Scientist: The target is the DUF3211 domain-containing protein from Candidatus Aramenus sulfurataquae.

Target sequence: MIIEVVFRLTHETDAFLKVVSDPSFLIPKAFPPVYSVEVNESRFVAYGKYMGMPFTISGNVFTGENSVIYAFTLSAKGGKGSGRLTVSALGESGSIKLDFEGFMHRLVGTFLIRKWLENFAKNLNEEVRLERIKRKI

Starting minibinder: MSEEEREDEEEVLEELRGVKEMIKGIEKNGGIDPEFIRRYLELLSKLFKKSPVVQSRIRFLLRLLEEAERRRREEEED

In silico complex, binder last:
């Protein structure tokens, strides 16, 4: 499954990528069923519950010059999956790309995940603005 | 109906074909929890309240799910 959303970016690249490279900021906003994230350096573990089914997303964050990549494994009762979430920033344009394979994408479905990512992208400039104020950056 | 709403409807109908195959597999593999499938179908029903085609497909799938659950219980008793 591959989903890509493009949006207008109103932040400087460095500031934007610094905010979205934080799993505690990004993961719950991109995947609303996530309620808790633990971070240790580049590693993260996210905990969520979807339709009564608990799940875990674990992985690493890799930051590049114009992008941040979340490489992760999703685990739940009944299956596992693996994926990559890439957030890119080039000039006044940003993108979010999810490449995911596994059990869960068949149940949640591309439609719902696309709607989550579209909503995340729609609100992202404002959410980053608020976070930058909070962090004084 | 907007173009985005039409595209959403087409996408979810294709996904519901996949849900049908998952329901058929419940008896054979002990696959996905039937209650999870039920909750997912109910969520889609709420999101597509105004789509008769989606509603009809979901009602059919809910009946198939109940039937698959019943047959699985009968096999466990044998």
């Amino acid at each position: 499954m591959i989903i890509e959303v493009v949006f207008r970016l109103t932040h400087e690249t460095d500031a934007f990528l610094k905010v979205v490279s934080d799993p505690s900021f990004l993961i719950p906003k991109a995947f609303p069923p996530v309620y808790s994230v633990e971070v240790n350096e580049s590693r993260f573990v996210a905990y969520g519950k979807y339709m009564g089914m608990p799940f875990t997303i674990s992985g690493n964050v890799f930051t590049g010059e114009n992008s941040v990549i979340y490489a992760f494994t999703l685990s739940a009762k009944g299956g596992k999956g693996s994926g990559r979430l890439t957030v890119s920033a080039l000039g006044e344009s940003g993108s979010i790309k999810l490449d995911f394979e596994g059990f869960m994408h068949r149940l949640v479905g591309t439609f719902l995940i696309r709607k989550w990512l579209e909503n995340f992208a729609k609100n992202l400039n404002e959410e980053v603005r608020l976070e930058r104020i909070k962090r004084k950056i | 109906m907007s173009e985005e709403e039409r595209e959403d409807e087409e996408e979810v109908l294709e996904e519901l074909r996949g849900v049908k195959e998952m329901i058929k597999g419940i008896e054979k593999n002990g696959g996905i929890d039937p209650e999870f499938i039920r909750r997912y179908l109910e969520l889609l029903s709420k999101l597509f309240k105004k789509s008769p085609v989606v509603q009809s497909r979901i009602r059919f799938l809910l009946r198939l799910l109940e039937e698959a659950e019943r047959r699985r219980r009968e096999e466990e008793e044998d």

All structures and binding effects discussed here are predicted by computer, not measured in a laboratory.

The first step makes two replacements in the binder's second helix, F to N at position 36 and L to H at position 43. What happens?

Colleague: Predicted affinity increases greatly, and this design becomes the template. The binder shifts, and N36 touches only target L107, whereas F36 also reached Y50, M51 and M53. H43 keeps leucine's contact with target M51, adds Y50 and L112, and hydrogen-bonds to Y50. Binder Y40 also gains a hydrogen bond to the target's L112 backbone. These polar links may help, but neither replacement can be credited alone.

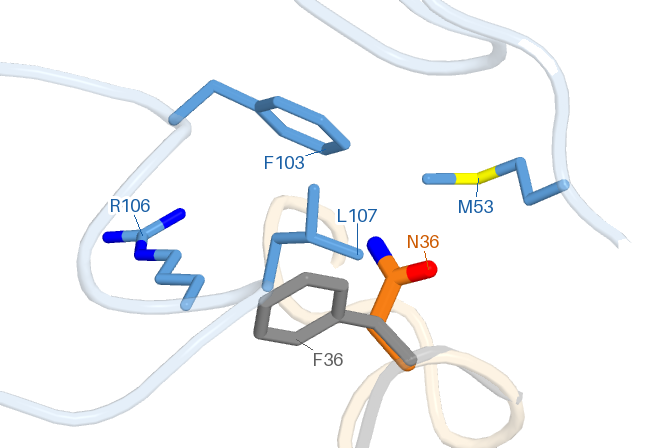
F to N at position 36 near target M53, F103, R106 and L107, with the old side chain gray, the new one orange and target residues blue. Here and below, any dashes link polar atoms that lie close in one sampled model; some don't hold up in repeat predictions, and the text doesn't count them.

Scientist: What about R to L at position 39, in the same helix?

Colleague: That is predicted to weaken binding sharply, leaving no reliable bound arrangement. The template's R39 lies against target M51 and M53 and hydrogen-bonds to the M51 backbone. Leucine is shorter and cannot donate that bond, which may explain the loss.

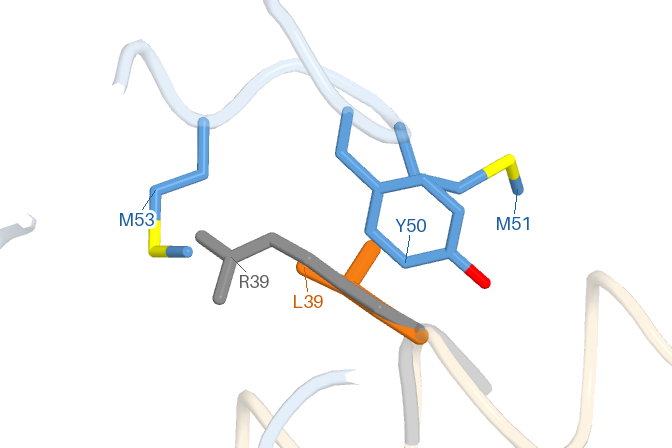
R to L at position 39, overlaid on the earlier pose, with target Y50, M51 and M53.

Scientist: And its neighbor, Y to H at position 40?

Colleague: This is expected to be a much weaker binder, and its position on the target is uncertain. Y40 rests on target V108, G109 and L112, besides bonding to the L112 backbone. Histidine's smaller, more polar ring probably covers this hydrophobic patch poorly and falls short of the hydroxyl's reach.

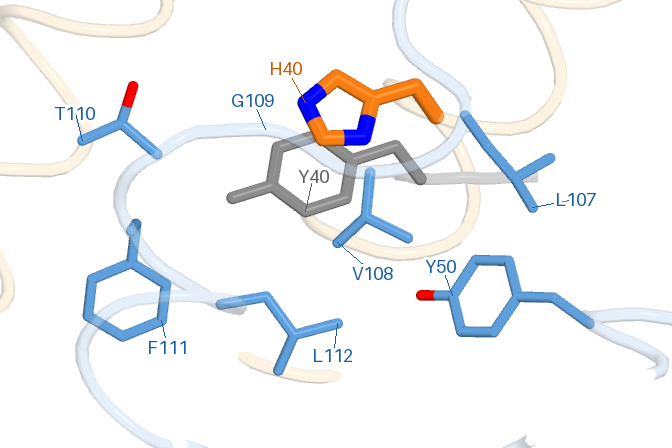
Y to H at position 40, with target V108, G109 and L112.

Scientist: Next is E to L at position 11, in the first helix, with E to Q at position 42, in the second.

Colleague: The pair is computed to be highly unfavorable, and no convincing complex emerges. E11 touches target F111 and forms a salt bridge with R114, which leucine cannot do. E42 has no lasting target contact, so I suspect position 11, though both replacements remove a negative charge.

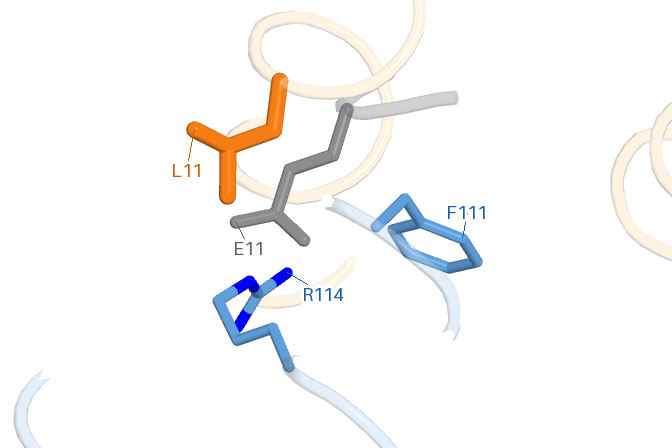
E to L at position 11, with target F111 and R114.

Scientist: How does N to S at position 36 fare?

Colleague: Predicted affinity decreases steeply, with no dependable docking. Serine is shorter and might lose asparagine's contact with target L107, but that contact hardly explains so large an effect.

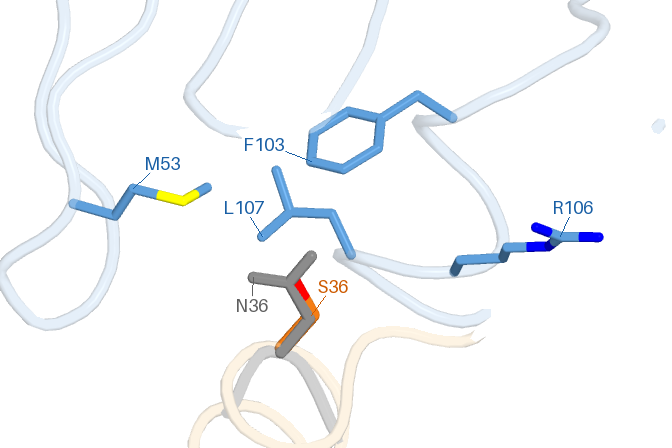
N to S at position 36, overlaid on the earlier pose, near target M53, F103, R106 and L107.

Scientist: What does L to I at position 47 do, late in the second helix?

Colleague: It is predicted to strengthen binding, so I47 joins N36 and H43 in the template. Both side chains only graze target L112, and binder E15 loses its packing against target F111. Isoleucine branches closer to the backbone and may fit differently, but the contacts don't account for the gain.

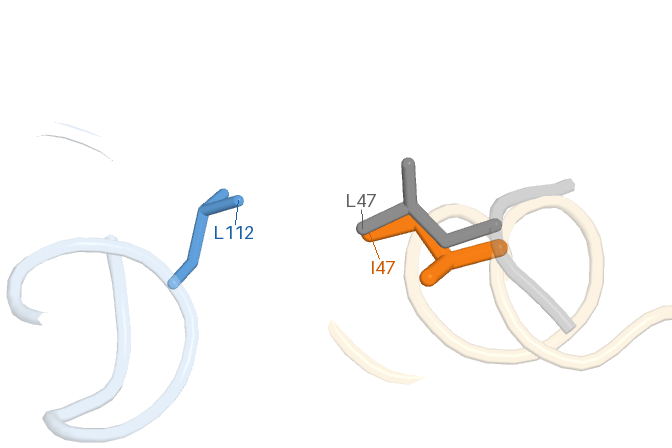
L to I at position 47, with target L112.

Scientist: Now take N to F at position 36, with D to Q at position 78, the binder's C-terminus.

Colleague: Together they are computed to be strongly unfavorable. F36 spreads beyond target L107 to Y50, M51 and M53, while position 78 makes no stable contact either way. The binder shifts, losing the hydrogen bonds from H43 to target Y50 and from Y40 to the target's L112 backbone. Broader hydrophobic contact apparently does not guarantee a better design.

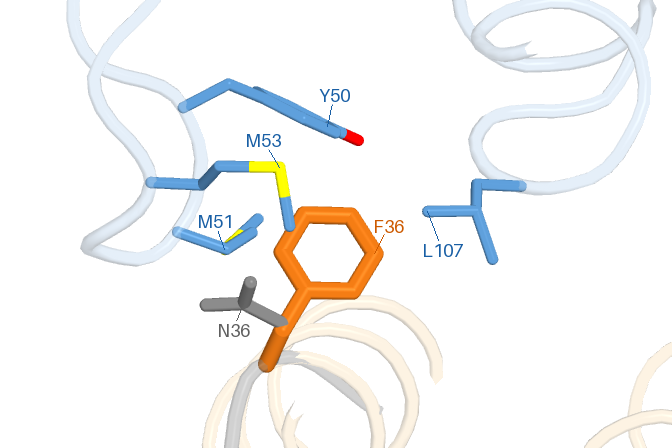
N to F at position 36, with the old binder overlaid on the new pose, beside target Y50, M51, M53 and L107.

Scientist: What about G to I at position 25, in the first helix, and I to V at position 32, in the following loop?

Colleague: Predicted affinity decreases drastically, and the binder cannot be placed with confidence. Neither template residue consistently touches the target, so contacts offer no explanation. Adding bulk at the glycine or trimming the isoleucine might disturb the binder's own packing.

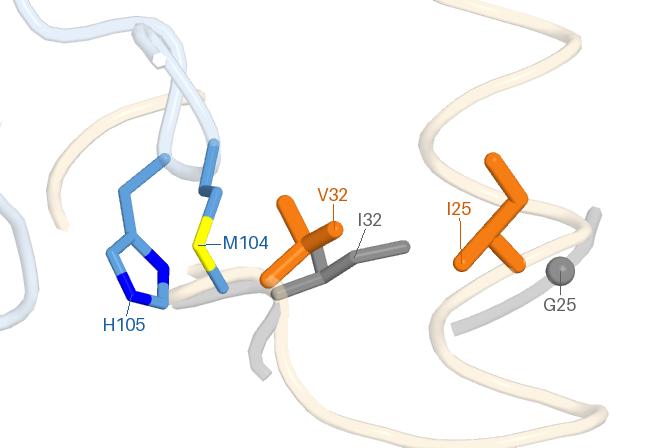
G to I at position 25 and I to V at position 32, overlaid on the earlier pose, near target M104 and H105.

Scientist: And E to R at position 7, early in the first helix?

Colleague: A far weaker binder is expected, without a trustworthy pose. E7 makes no persistent target contact, but nearby binder acids pair with target R114 and K115. A positive charge may be unwelcome beside that basic patch.

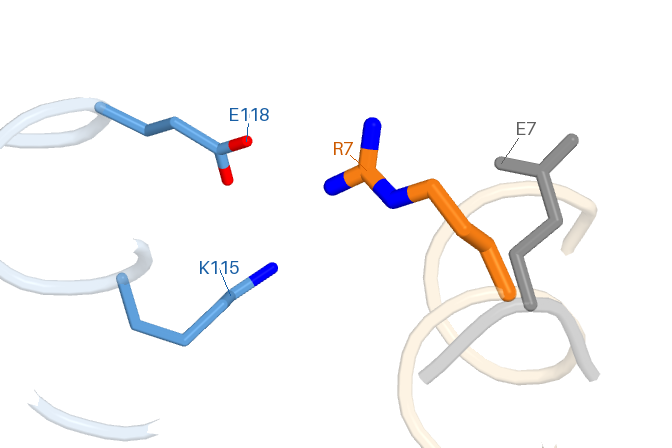
E to R at position 7, overlaid on the earlier pose, with target K115 and E118.

Scientist: The next step combines E to D at position 4 with N to R at position 36.

Colleague: That is predicted to weaken binding greatly, and the arrangement becomes uncertain. Aspartate keeps the charge of E4 but may not reach its salt-bridge partner, target K115. Arginine brings a long, positive side chain to where N36 touches target L107, close to R106. Either could be responsible.

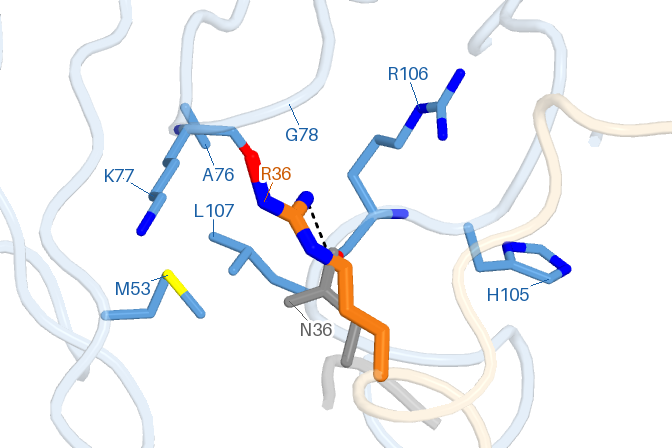
N to R at position 36, with target M53, H105, R106 and L107.

Scientist: What follows from D to E at position 33, in the loop, and R to M at position 39?

Colleague: Predicted affinity decreases. E33 brushes target G78 and H105, where D33 had no regular contact. M39 preserves arginine's packing on target M51 and M53 but loses the hydrogen bond to the M51 backbone. The decline is milder than with leucine, suggesting that a long, flexible chain does part of arginine's job, although E33 clouds the comparison.

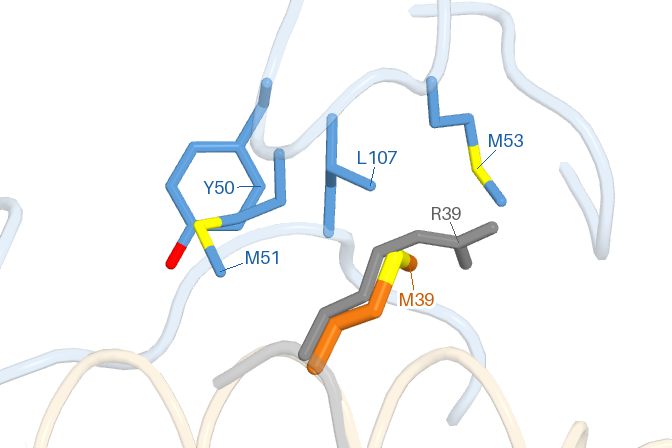
R to M at position 39, with target Y50, M51, M53 and L107.

Scientist: And D to T at position 33, alone?

Colleague: It is computed to be very unfavorable. Neither residue holds a contact with the target, yet the binder shifts. Its R39 loses both the bond to target M51 and the packing on M53, and its E4 approaches the like-charged target E118. Aspartate may help set the loop's shape ahead of the second helix, which would make the effect indirect.

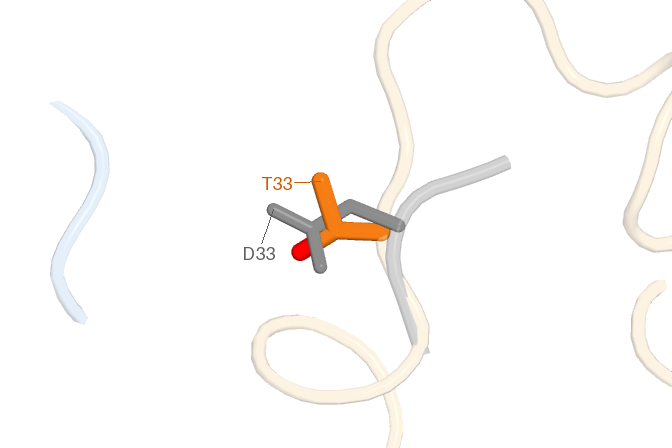
D to T at position 33, with the old binder overlaid on the new pose and no target residue near enough to draw.

Scientist: How about L to V at position 44 with I to R at position 47?

Colleague: Predicted affinity decreases a great deal, and no credible pose remains. L44 sits against target F111, and I47 lightly touches target L112. Valine shortens one side chain while arginine puts a charge beside this hydrophobic surface, not far from target K115. Both plausibly hurt.

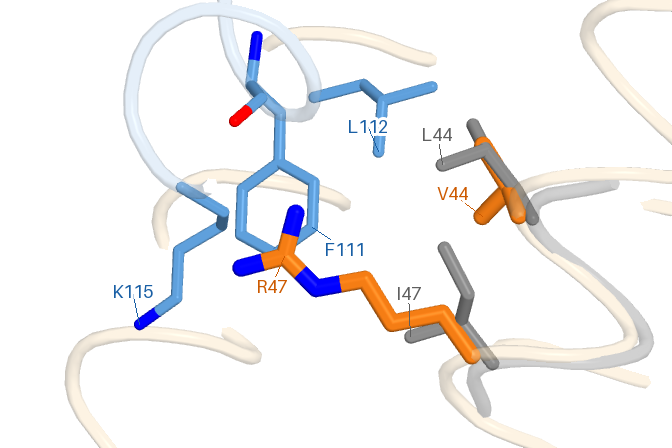
L to V at position 44 and I to R at position 47, overlaid on the earlier pose, with target F111, L112 and K115.

Scientist: Then M to N at position 22, in the first helix, with Y to K at position 40?

Colleague: This variant is expected to bind much more weakly, with no well-defined placement. M22 leans on target R106, and the shorter asparagine may not reach it. Lysine removes the ring covering target V108, G109 and L112. That fits the histidine result, though the two replacements can't be separated.

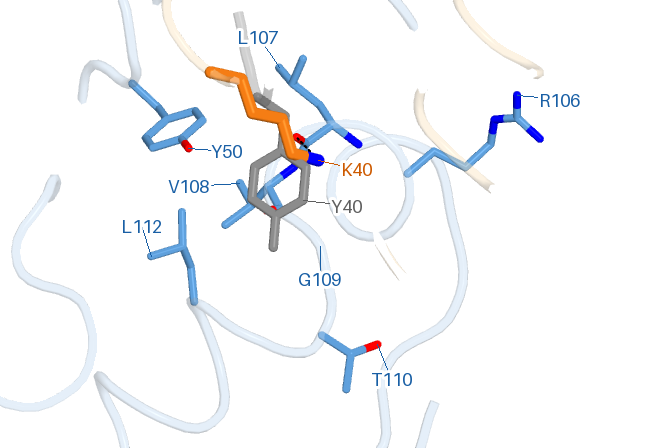
Y to K at position 40, with target L107, V108, G109 and L112.

Scientist: What if there are tyrosines in both helices, V to Y at position 12 and R to Y at position 39?

Colleague: They are predicted to weaken binding severely, leaving the docking unresolved. V12 fits against target F111, where a large ring could cause crowding. Y39 probably cannot reproduce the way arginine lies along target M51 and bonds to its backbone.

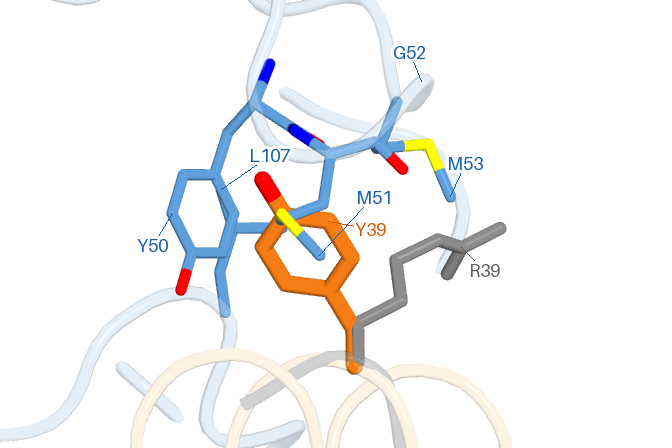
R to Y at position 39, overlaid on the earlier pose, with target Y50, M51, G52 and M53.

Scientist: What about E to D at position 15, in the first helix, with N to F at position 36?

Colleague: Predicted affinity increases, and both replacements enter the template. D15 keeps glutamate's hydrogen bonds to the target's T110 and F111 backbone, and touches T110 as well as G109. F36 again extends from target L107 to Y50, M51 and M53. As the binder shifts, its E11 settles against target T110 and R114, and its I32 meets target M53, though Y40 loses its bond to target L112.

F36 was computed to be unfavorable alongside Q78, so its value seems to depend on context. Perhaps the shorter D15 seats the binder in a way that suits the ring, but no step tests D15 alone.

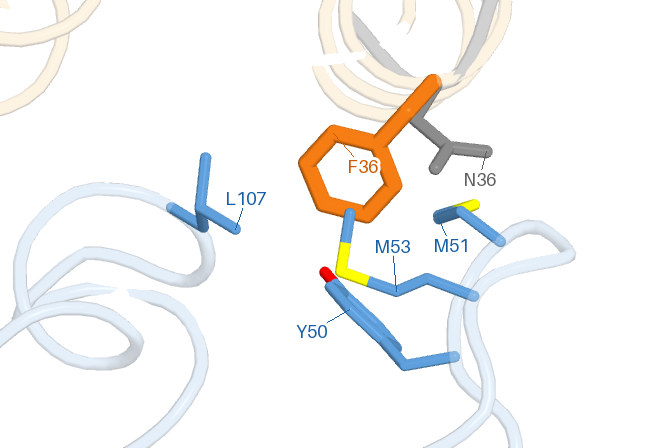
N to F at position 36, with the old binder overlaid on the new pose, among target Y50, M51, M53 and L107.

Scientist: And E to M at position 11 with Y to F at position 40?

Colleague: The combination is computed to be unfavorable, so the template stands. M11 still lies against target T110, F111 and R114 but forms no salt bridge. F40 retains target V108 and L112 and adds L107, yet lacks the hydroxyl that now bonds to the V108 backbone. With packing preserved, the lost polar links are the likely cause, in unknown shares.

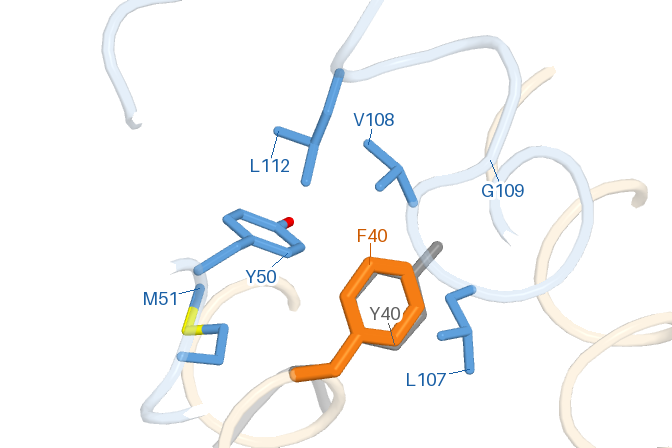
Y to F at position 40, with target L107, V108, G109 and L112.

Scientist: Which design comes out best overall?

Colleague: The one carrying D15, H43 and I47, with the original F36 restored. It is expected to be a much stronger binder than the starting design, and its modelled interface is confident.

Final sequence: MSEEEREDEEEVLEDLRGVKEMIKGIEKNGGIDPEFIRRYLEHLSKIFKKSPVVQSRIRFLLRLLEEAERRRREEEED

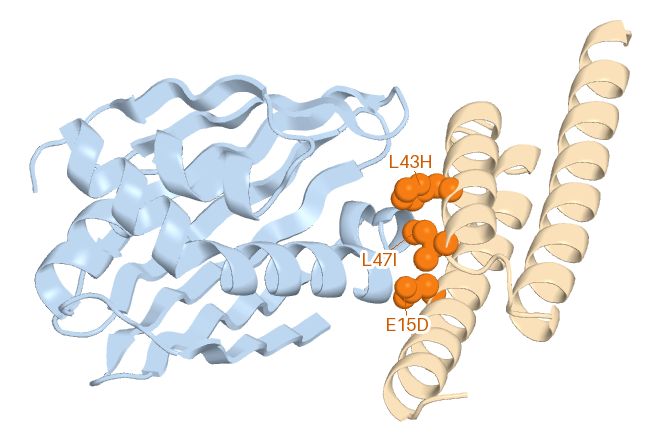
The whole final complex, with the target pale blue, the binder pale orange and side chains that differ from the start as orange spheres.

Scientist: So what does this target want from a binder?

Colleague: The predictions favor hydrophobic packing bordered by well-placed polar groups. On the binder's first helix, acidic E4, D8 and E11 pair with target K115 and R114, while D15 accepts hydrogen bonds from the T110 and F111 backbone. Binder V12, L44, I47 and F48 surround target F111, and binder M22, I32 and F36 gather around target L107, with the F36 ring favored only in the right context.

On the second helix, they favor a long hydrogen-bond donor, R39, at target M51, and a hydroxyl-bearing ring, Y40, over target V108 and L112. Both improved versions of the step-one design keep H43, which finally rests against target M51 and L112.

They argue against positive charge near the target's basic patch, and against trading a salt bridge or backbone hydrogen bond for hydrophobic contact alone. Even binder residues without steady target contacts, such as E7 and D33, are best left as they are in these predictions.